Scientist: The target is a DUF5659 domain-containing protein from Desulfuromonadia: MKTFETESIDLAAFLTAAGNPPTVYLKPNASRALFEFTETEELREAIVSYERGAALPAKKLLTTRSALYREASRVVREGGGR

The starting binder is a nanobody: EVQLVESGGGLVQAGGSLRLFCAASGFTVSDYTMAWLRQAPGKRREWVALIFTSGAEVYAKSVKDRFTISRDNAKNTVSLQMNSLKPEDTAIYFCAKRYTRKGRLRYSWGQGTQVTVSS

Here is the predicted structure of the unmutated complex.
């Protein structure tokens, strides 16, 4: 199955809040996280929706973004230790 | 050491309800993003619901407004309330912890509990 990857926390938070949570991994040779999604038709439709300025409930989007940021930060902080 | 034990599965008629429970030991559930995954016969394991450490909840489109994930920090448990069940919800349901290993976010899950929804 193909994957879609992005460094954008904003896009990742939108996709997650829309029902598409990513996995997260440390980008090779960088101290940045990469968000990885299973590429489905639903995901592609969500990406198009985001690009067209779709609305989501603000609190859900913001709390999702904060939670993903914490997970991504943990991956970056802990990723070199195992 | 780290264990996740799912319970509450069974046979239920379409339109019915069921509540799954996950008992965690060896770690504190509020310190990790917790999730429910499911695997139907012949299909890949898929996520169903997720609760972040912040308490924010996310649901797969197929179960949104029918399933509710919750966390009981005092009992160190996670639960999944499943309403308006459909035959396509038939699967083994797994409680999962999201954790970081070797620079990647991963799931660790228990043995699962069978849910069978009859028409």
């Amino acid at each position: 199955m193909k994957t879609f990857e992005t460094e954008s926390i904003d896009l990742a938070a939108f996709l997650t809040a829309a029902g598409n949570p990513p996995t997260v991994y440390l980008k090779p040779n960088a101290s940045r996280a990469l968000f990885e999604f299973t590429e489905t038709e639903e995901l592609r439709e969500a990406i198009v929706s985001y690009e067209r300025g779709a609305a989501l409930p603000a609190k859900k989007l913001l709390t999702t973004r904060s939670a993903l940021y914490r997970e991504a930060s943990r991956v970056v902080r802990e990723g070199g230790g195992r | 050491e780290v264990q996740l034990v799912e319970s509450g599965g069974g046979l239920v008629q379409a339109g019915g309800s069921l509540r799954l429970f996950c008992a965690a030991s060896g770690f504190t559930v509020s310190d990790y993003t917790m999730a429910w995954l499911r695997q139907a016969p012949g299909k890949r394991r898929e996520w169903v619901a997720l609760i972040f450490t912040s308490g924010a909840e996310v649901y797969a489109k197929s179960v949104k407004d029918r399933f509710t994930i919750s966390r009981d920090n005092a009992k160190n448990t996670v639960s999944l309330q499943m309403n308006s069940l459909k035959p396509e919800d038939t699967a083994i349901y797994f409680c999962a912890k999201r954790y970081t290993r070797k620079g990647r976010l991963r799931y660790s899950w228990g043995q699962g509990t069978q849910v069978t929804v009859s028409s």

Numbering each chain sequentially, without an antibody scheme, how does it sit?

Colleague: The structures are models, and every binding outcome is predicted from them rather than measured. The binder's CDR3 runs along a target strand: Gly103 and Leu105 make backbone hydrogen bonds with target Leu26 and Val24. Binder Thr33 in CDR1, Phe52 in CDR2 and Arg98 in CDR3 converge on Glu71 of a target helix, while framework Trp47 covers target Gly19 and Pro21.

Scientist: Is binding gained or reduced with the binder swaps Leu50→Tyr and Leu105→Ser?

Colleague: Greatly reduced, by prediction. Leu50 in CDR2 rests on target Pro21, and Leu105 on target Val24 and Glu71. Tyrosine may crowd one spot while serine underfills the other, but no reliable pose emerges.

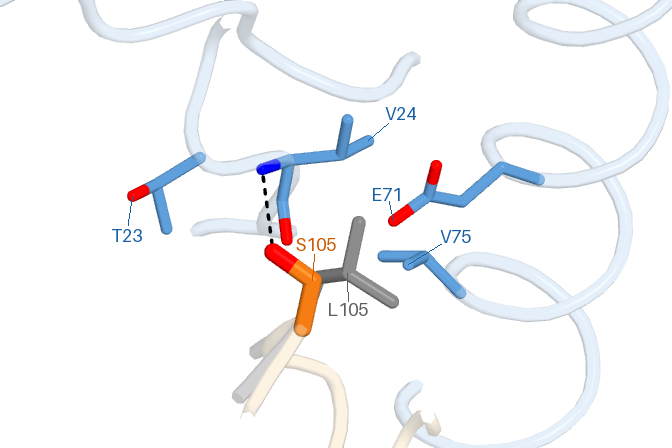
Leu105→Ser, with the old side chain gray, the new orange, and target Thr23, Val24, Glu71 and Val75 blue. Only one of the repeated predictions is pictured each time, with dashes for its possible hydrogen bonds; the text counts only contacts that most of the models share.

Scientist: Do Ser54→Lys, Arg98→Trp and Arg104→Tyr improve binding?

Colleague: No, predicted binding is far worse. Ser54 in CDR2 only grazes the target, but the arginines form salt bridges with target Glu71 and Glu36, which uncharged aromatics cannot replace. The new placement is uncertain.

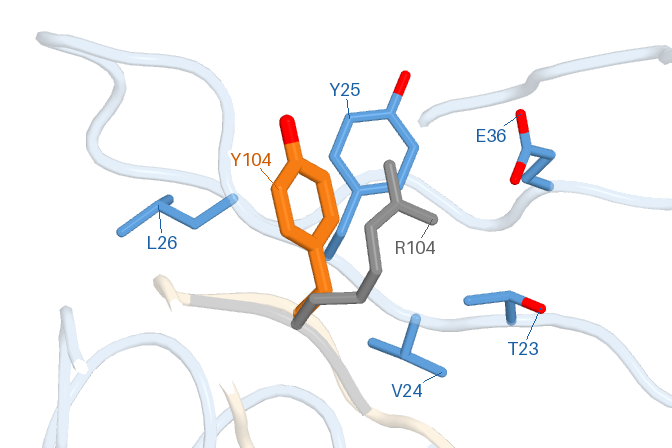
Arg104→Tyr beside target Tyr25 and Glu36.

Scientist: Weaker or stronger with Thr100→Phe, Gly103→Phe and Leu105→Trp?

Colleague: Much weaker in the model, with no settled pose. Thr100 lies against target Val75 and Glu78, and the other two follow the strand, so three bulky rings may overcrowd CDR3.

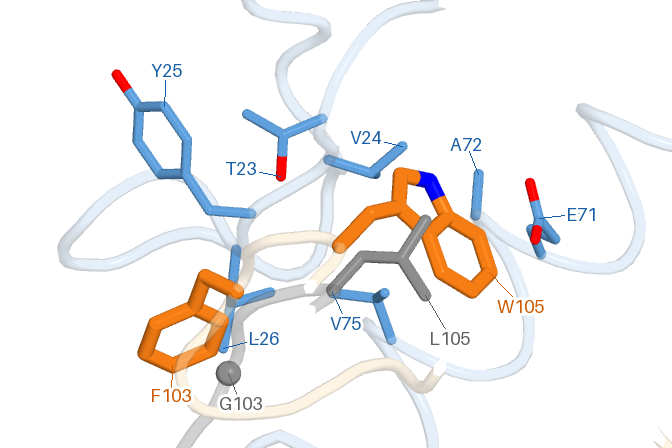
Leu105→Trp and Gly103→Phe, overlaid on the earlier pose near target Val24, Leu26 and Glu71.

Scientist: Do Thr33→Asp and Glu57→Arg gain or lose binding?

Colleague: They are predicted to lose a great deal. Glu57 in CDR2 merely brushes target Lys60, whereas Thr33 hydrogen-bonds to target Glu71. Both swaps could bring like charges together, though no dependable pose confirms it.

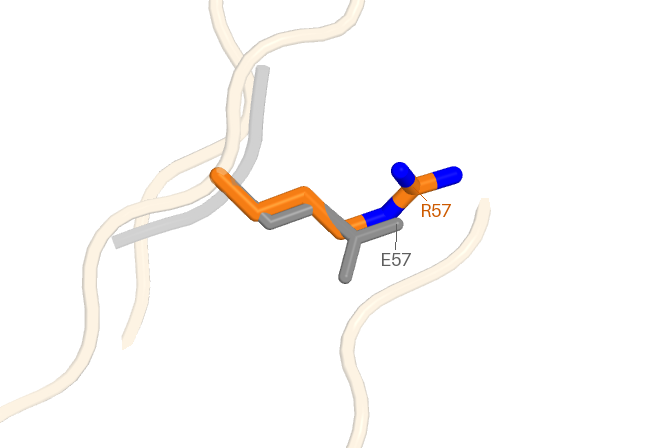
Glu57→Arg, overlaid on the earlier pose.

Scientist: Does binding improve with Ser54→Phe and Arg104→Met?

Colleague: No, it is predicted to be much worse. Arg104 lies on target Tyr25 and pairs with target Glu36; methionine lacks its charge. Phenylalanine might also crowd target Thr63 and Ala67, but the new contacts are unresolved.

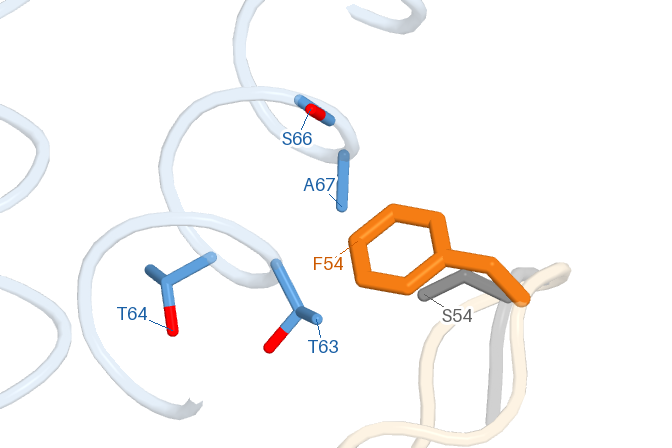
Ser54→Phe, overlaid on the earlier pose near target Thr63 and Ala67.

Scientist: Weaker or stronger with Thr33→Arg and Phe52→Asn?

Colleague: Far weaker, as computed, and without a clear pose. Phe52 nestles among target Thr16, Ala67, Leu68 and Glu71. Asparagine probably cannot fill that patch, and arginine may be too long for threonine's place.

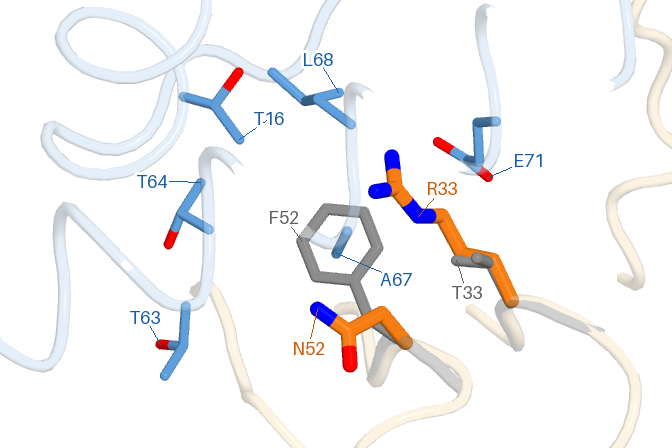
Phe52→Asn and Thr33→Arg, overlaid on the earlier pose near target Thr16, Leu68 and Glu71.

Scientist: Is binding gained or reduced with Tyr32→Gln and Thr100→Lys?

Colleague: Sharply reduced, the prediction says. Tyr32 in CDR1 skims target Arg74, and lysine may fit poorly where Thr100 meets target Val75. With no trustworthy pose, the cause stays open.

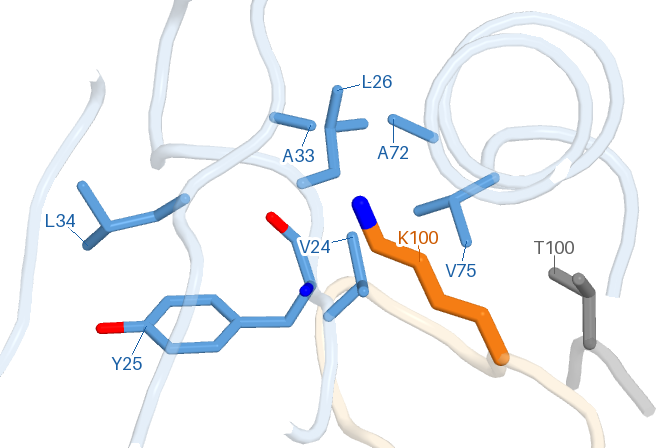
Thr100→Lys, overlaid on the earlier pose near target Val24, Leu26 and Val75.

Scientist: Do Thr53→Ser and Gly103→Asn improve binding?

Colleague: Yes, predicted binding improves, making this the best design so far. In CDR2, Ser53 hydrogen-bonds to target Arg70, which threonine hardly reached. Asn103 keeps the backbone bond to target Leu26, leans on that residue and bonds to the backbone of target Val75, apparently linking strand and helix. Binder Phe52 also picks up target Thr64. Either swap could be responsible.

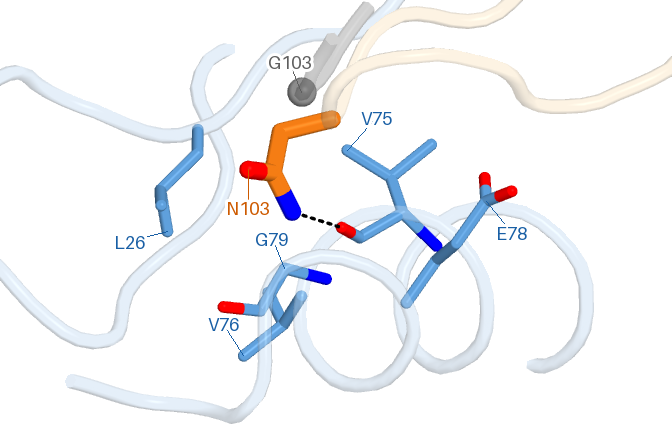
Gly103→Asn beside target Leu26 and Val75.

Scientist: From there, weaker or stronger with Asp31→Glu, Ala56→Lys and Leu105→Trp?

Colleague: Much weaker, by prediction. Asp31 in CDR1 scarcely meets target Arg74, while Ala56 in CDR2 sits against target Thr63. Lysine there, or tryptophan beside the strand, may be too large; the model cannot place this binder reliably.

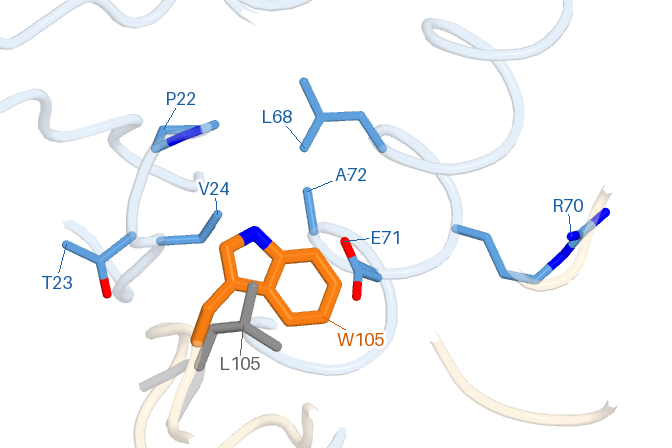
Leu105→Trp, overlaid on the earlier pose near target Val24 and Glu71.

Scientist: Is binding gained or reduced with Val58→Pro and Asn103→Asp?

Colleague: The computed loss is large, and the pose uncertain. Val58 contacts target Thr16 and Gly19, and proline could distort CDR2. Aspartate's side chain cannot donate the hydrogen bond asparagine offers the backbone of target Val75.

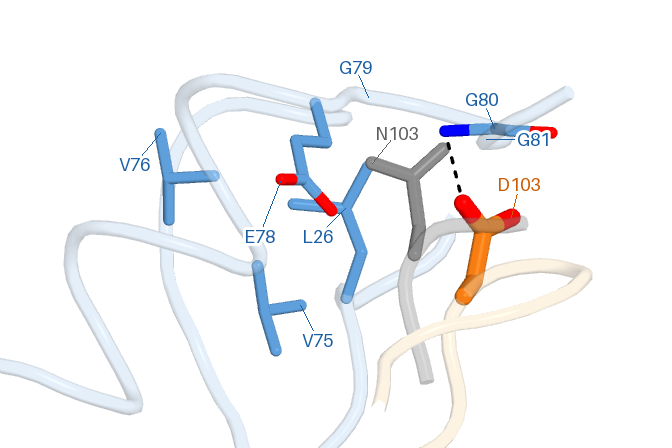
Asn103→Asp beside target Leu26, Val75 and Glu78.

Scientist: Do Asp31→Gln, Val58→Gln and Leu105→Met improve binding?

Colleague: No, expected binding falls steeply. Asp31 is peripheral, but Val58 and Leu105 press branched side chains against target Thr16 and Val24. Longer, flexible replacements may fit less snugly, although there is no convincing pose to inspect.

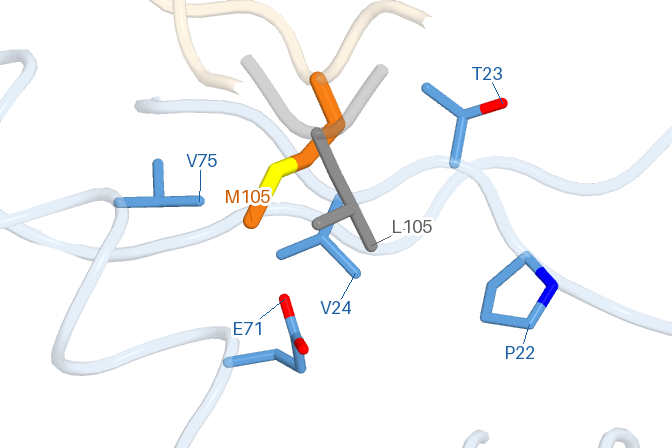
Leu105→Met beside target Val24 and Glu71.

Scientist: Weaker or stronger with Phe52→Tyr and Leu105→Gln?

Colleague: Stronger in the model, so both carry forward. Tyr52 stays on target Thr16 and Ala67, trading Thr64 for Leu68 and Glu71. Gln105 retains the backbone pairing with target Val24, and its amide adds hydrogen bonds to that backbone and to target Glu71, which leucine's side chain cannot. Binder Glu57 and Thr100 gain bonds to target Lys60 and Glu78, though Asn103 loses its bond to target Val75. The swaps' separate contributions are unknown.

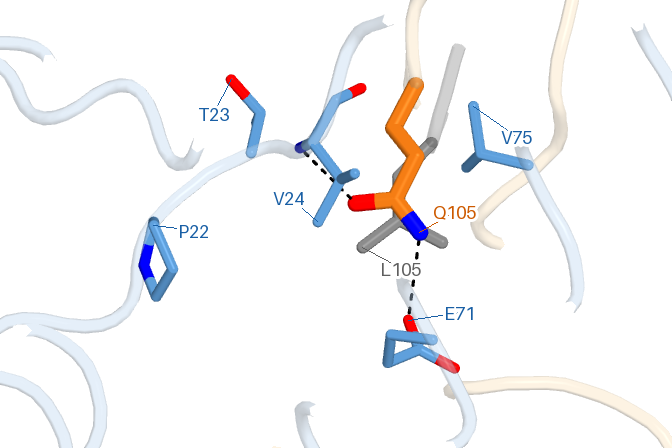
Leu105→Gln beside target Val24, Glu71 and Val75.

Scientist: Do Ser53→Gly and Gln105→Tyr gain or lose binding?

Colleague: They lose heavily, as predicted against the best design so far. Position 53 only brushes target Arg70, before and after. Tyr105 still bonds to target Val24 and Glu71, but the backbone-to-backbone pairing goes, as does binder Arg98's bond to target Pro22. The ring may push CDR3 off the strand.

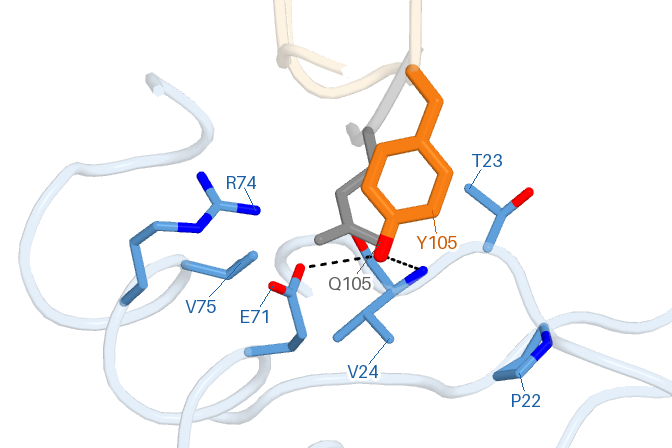
Gln105→Tyr beside target Thr23, Val24 and Glu71.

Scientist: Does binding improve with Thr33→Leu and Ser54→Tyr?

Colleague: No, modelled binding is far worse, with no firm pose. Leucine cannot keep threonine's hydrogen bond to target Glu71, and tyrosine may lack room where serine skims target Ala67 and Arg70.

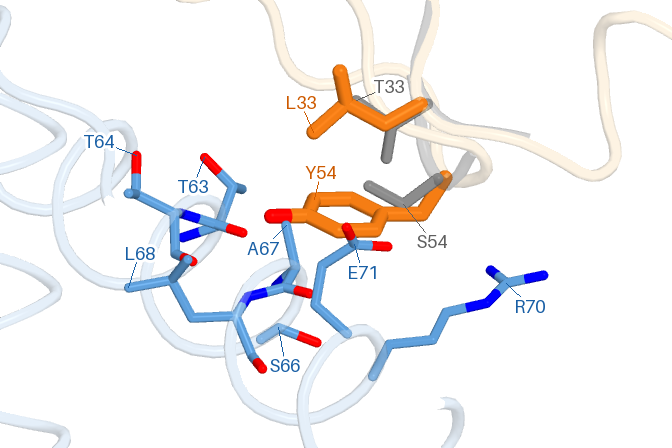
Ser54→Tyr and Thr33→Leu, overlaid on the earlier pose near target Ala67, Arg70 and Glu71.

Scientist: Weaker or stronger with Tyr52→Asn and Ala56→His?

Colleague: Far weaker, by prediction. The ring covering target Ala67 and Leu68 is removed, and histidine adds bulk near target Thr63. Either could explain why the binder finds no clear position.

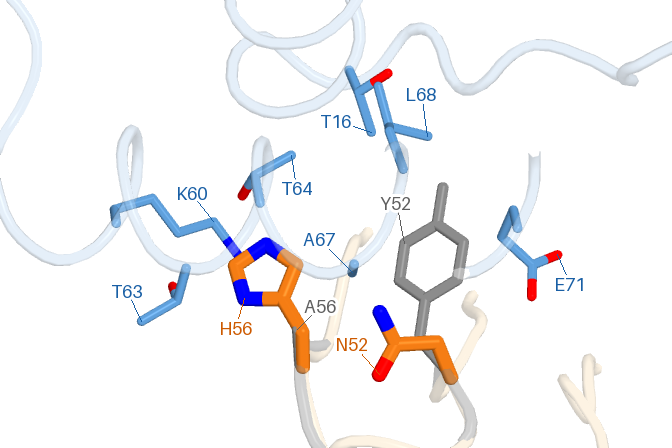
Tyr52→Asn and Ala56→His, overlaid on the earlier pose near target Thr63, Ala67 and Leu68.

Scientist: Is binding gained or reduced with Asp31→Ser and Glu57→Thr?

Colleague: Neither; the prediction is about unchanged, and the swaps are not kept. These positions bond to target Arg74 and Lys60 through their backbones, before and after, which probably explains the tolerance.

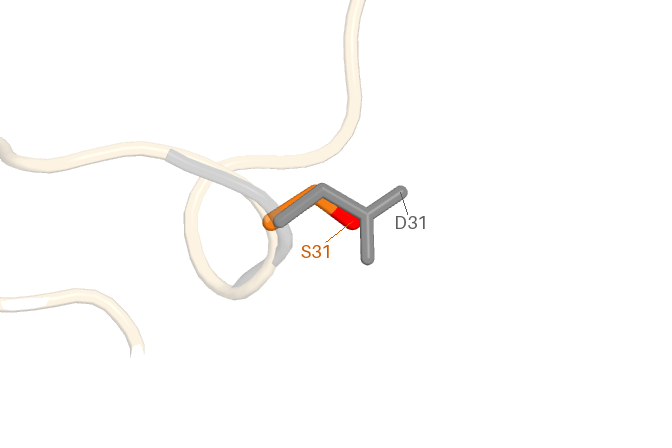
Asp31→Ser on the binder.

Scientist: Do Ser53→Thr, Ala56→Val and Tyr107→Trp improve binding?

Colleague: Yes, in the prediction, and this becomes the best design so far. The restored Thr53 hydrogen-bonds to target Arg70, and Val56 settles against target Thr63, both only marginal contacts just before. Position 107 in CDR3 has no lasting target contact either way, so contacts don't explain its role. Binder Asn103 gains target Gly79, while binder Arg98 loses its salt bridge.

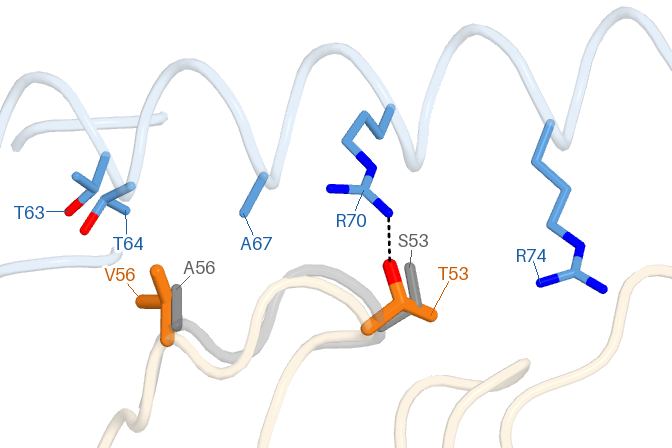
Ala56→Val and Ser53→Thr beside target Thr63 and Arg70.

Scientist: Weaker or stronger with Leu50→Ala and Thr100→His?

Colleague: Much weaker, as computed. Alanine no longer reaches target Pro21. His100 keeps target Val75 and adds Arg74, but binder Thr53, Val58 and Lys61 lose target Arg70, Gly19 and Glu42, suggesting that side of the interface loosens.

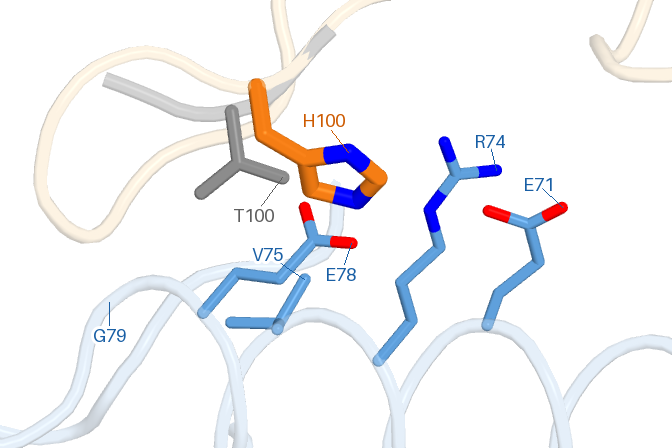
Thr100→His beside target Arg74 and Val75.

Scientist: Which design is best overall?

Colleague: The one carrying Phe52→Tyr, Ala56→Val, Gly103→Asn, Leu105→Gln and Tyr107→Trp. It has a confidently modelled interface and is predicted to bind far better than the start: EVQLVESGGGLVQAGGSLRLFCAASGFTVSDYTMAWLRQAPGKRREWVALIYTSGVEVYAKSVKDRFTISRDNAKNTVSLQMNSLKPEDTAIYFCAKRYTRKNRQRWSWGQGTQVTVSS

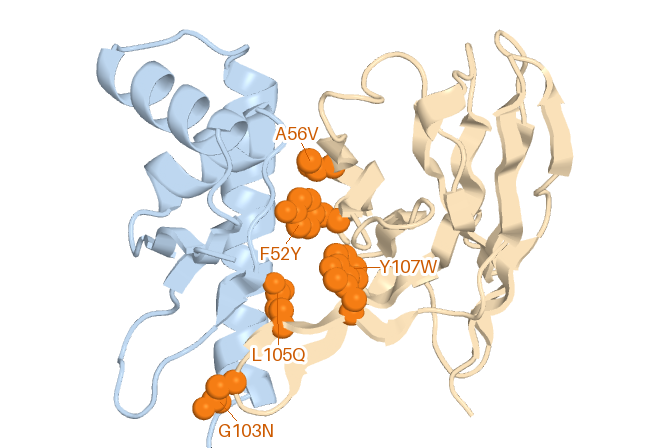
The final complex, with the target pale blue, the binder pale orange and side chains differing from the start as orange spheres.

Scientist: What does this target want from a binder?

Colleague: The predictions favor a CDR3 paired backbone to backbone with target Val24 and Leu26, with neutral amides at binder positions 103 and 105 and Arg104 facing target Glu36. Along the target helix, they favor binder Thr33 bonding to target Glu71, an aromatic ring at 52, a small hydroxyl at 53 and a compact nonpolar residue at 56. Binder Trp47, Leu50 and Val58 cover the target's Gly19 and Pro21, and Arg98 holds the backbone of target Pro22.

They disfavor designs with rings at 105, bulk at 54 or 100, asparagine at 52, or replacements for Thr33, Leu50, Val58, Arg98 or Arg104. Since the swaps always come in groups, each single-position preference remains an inference.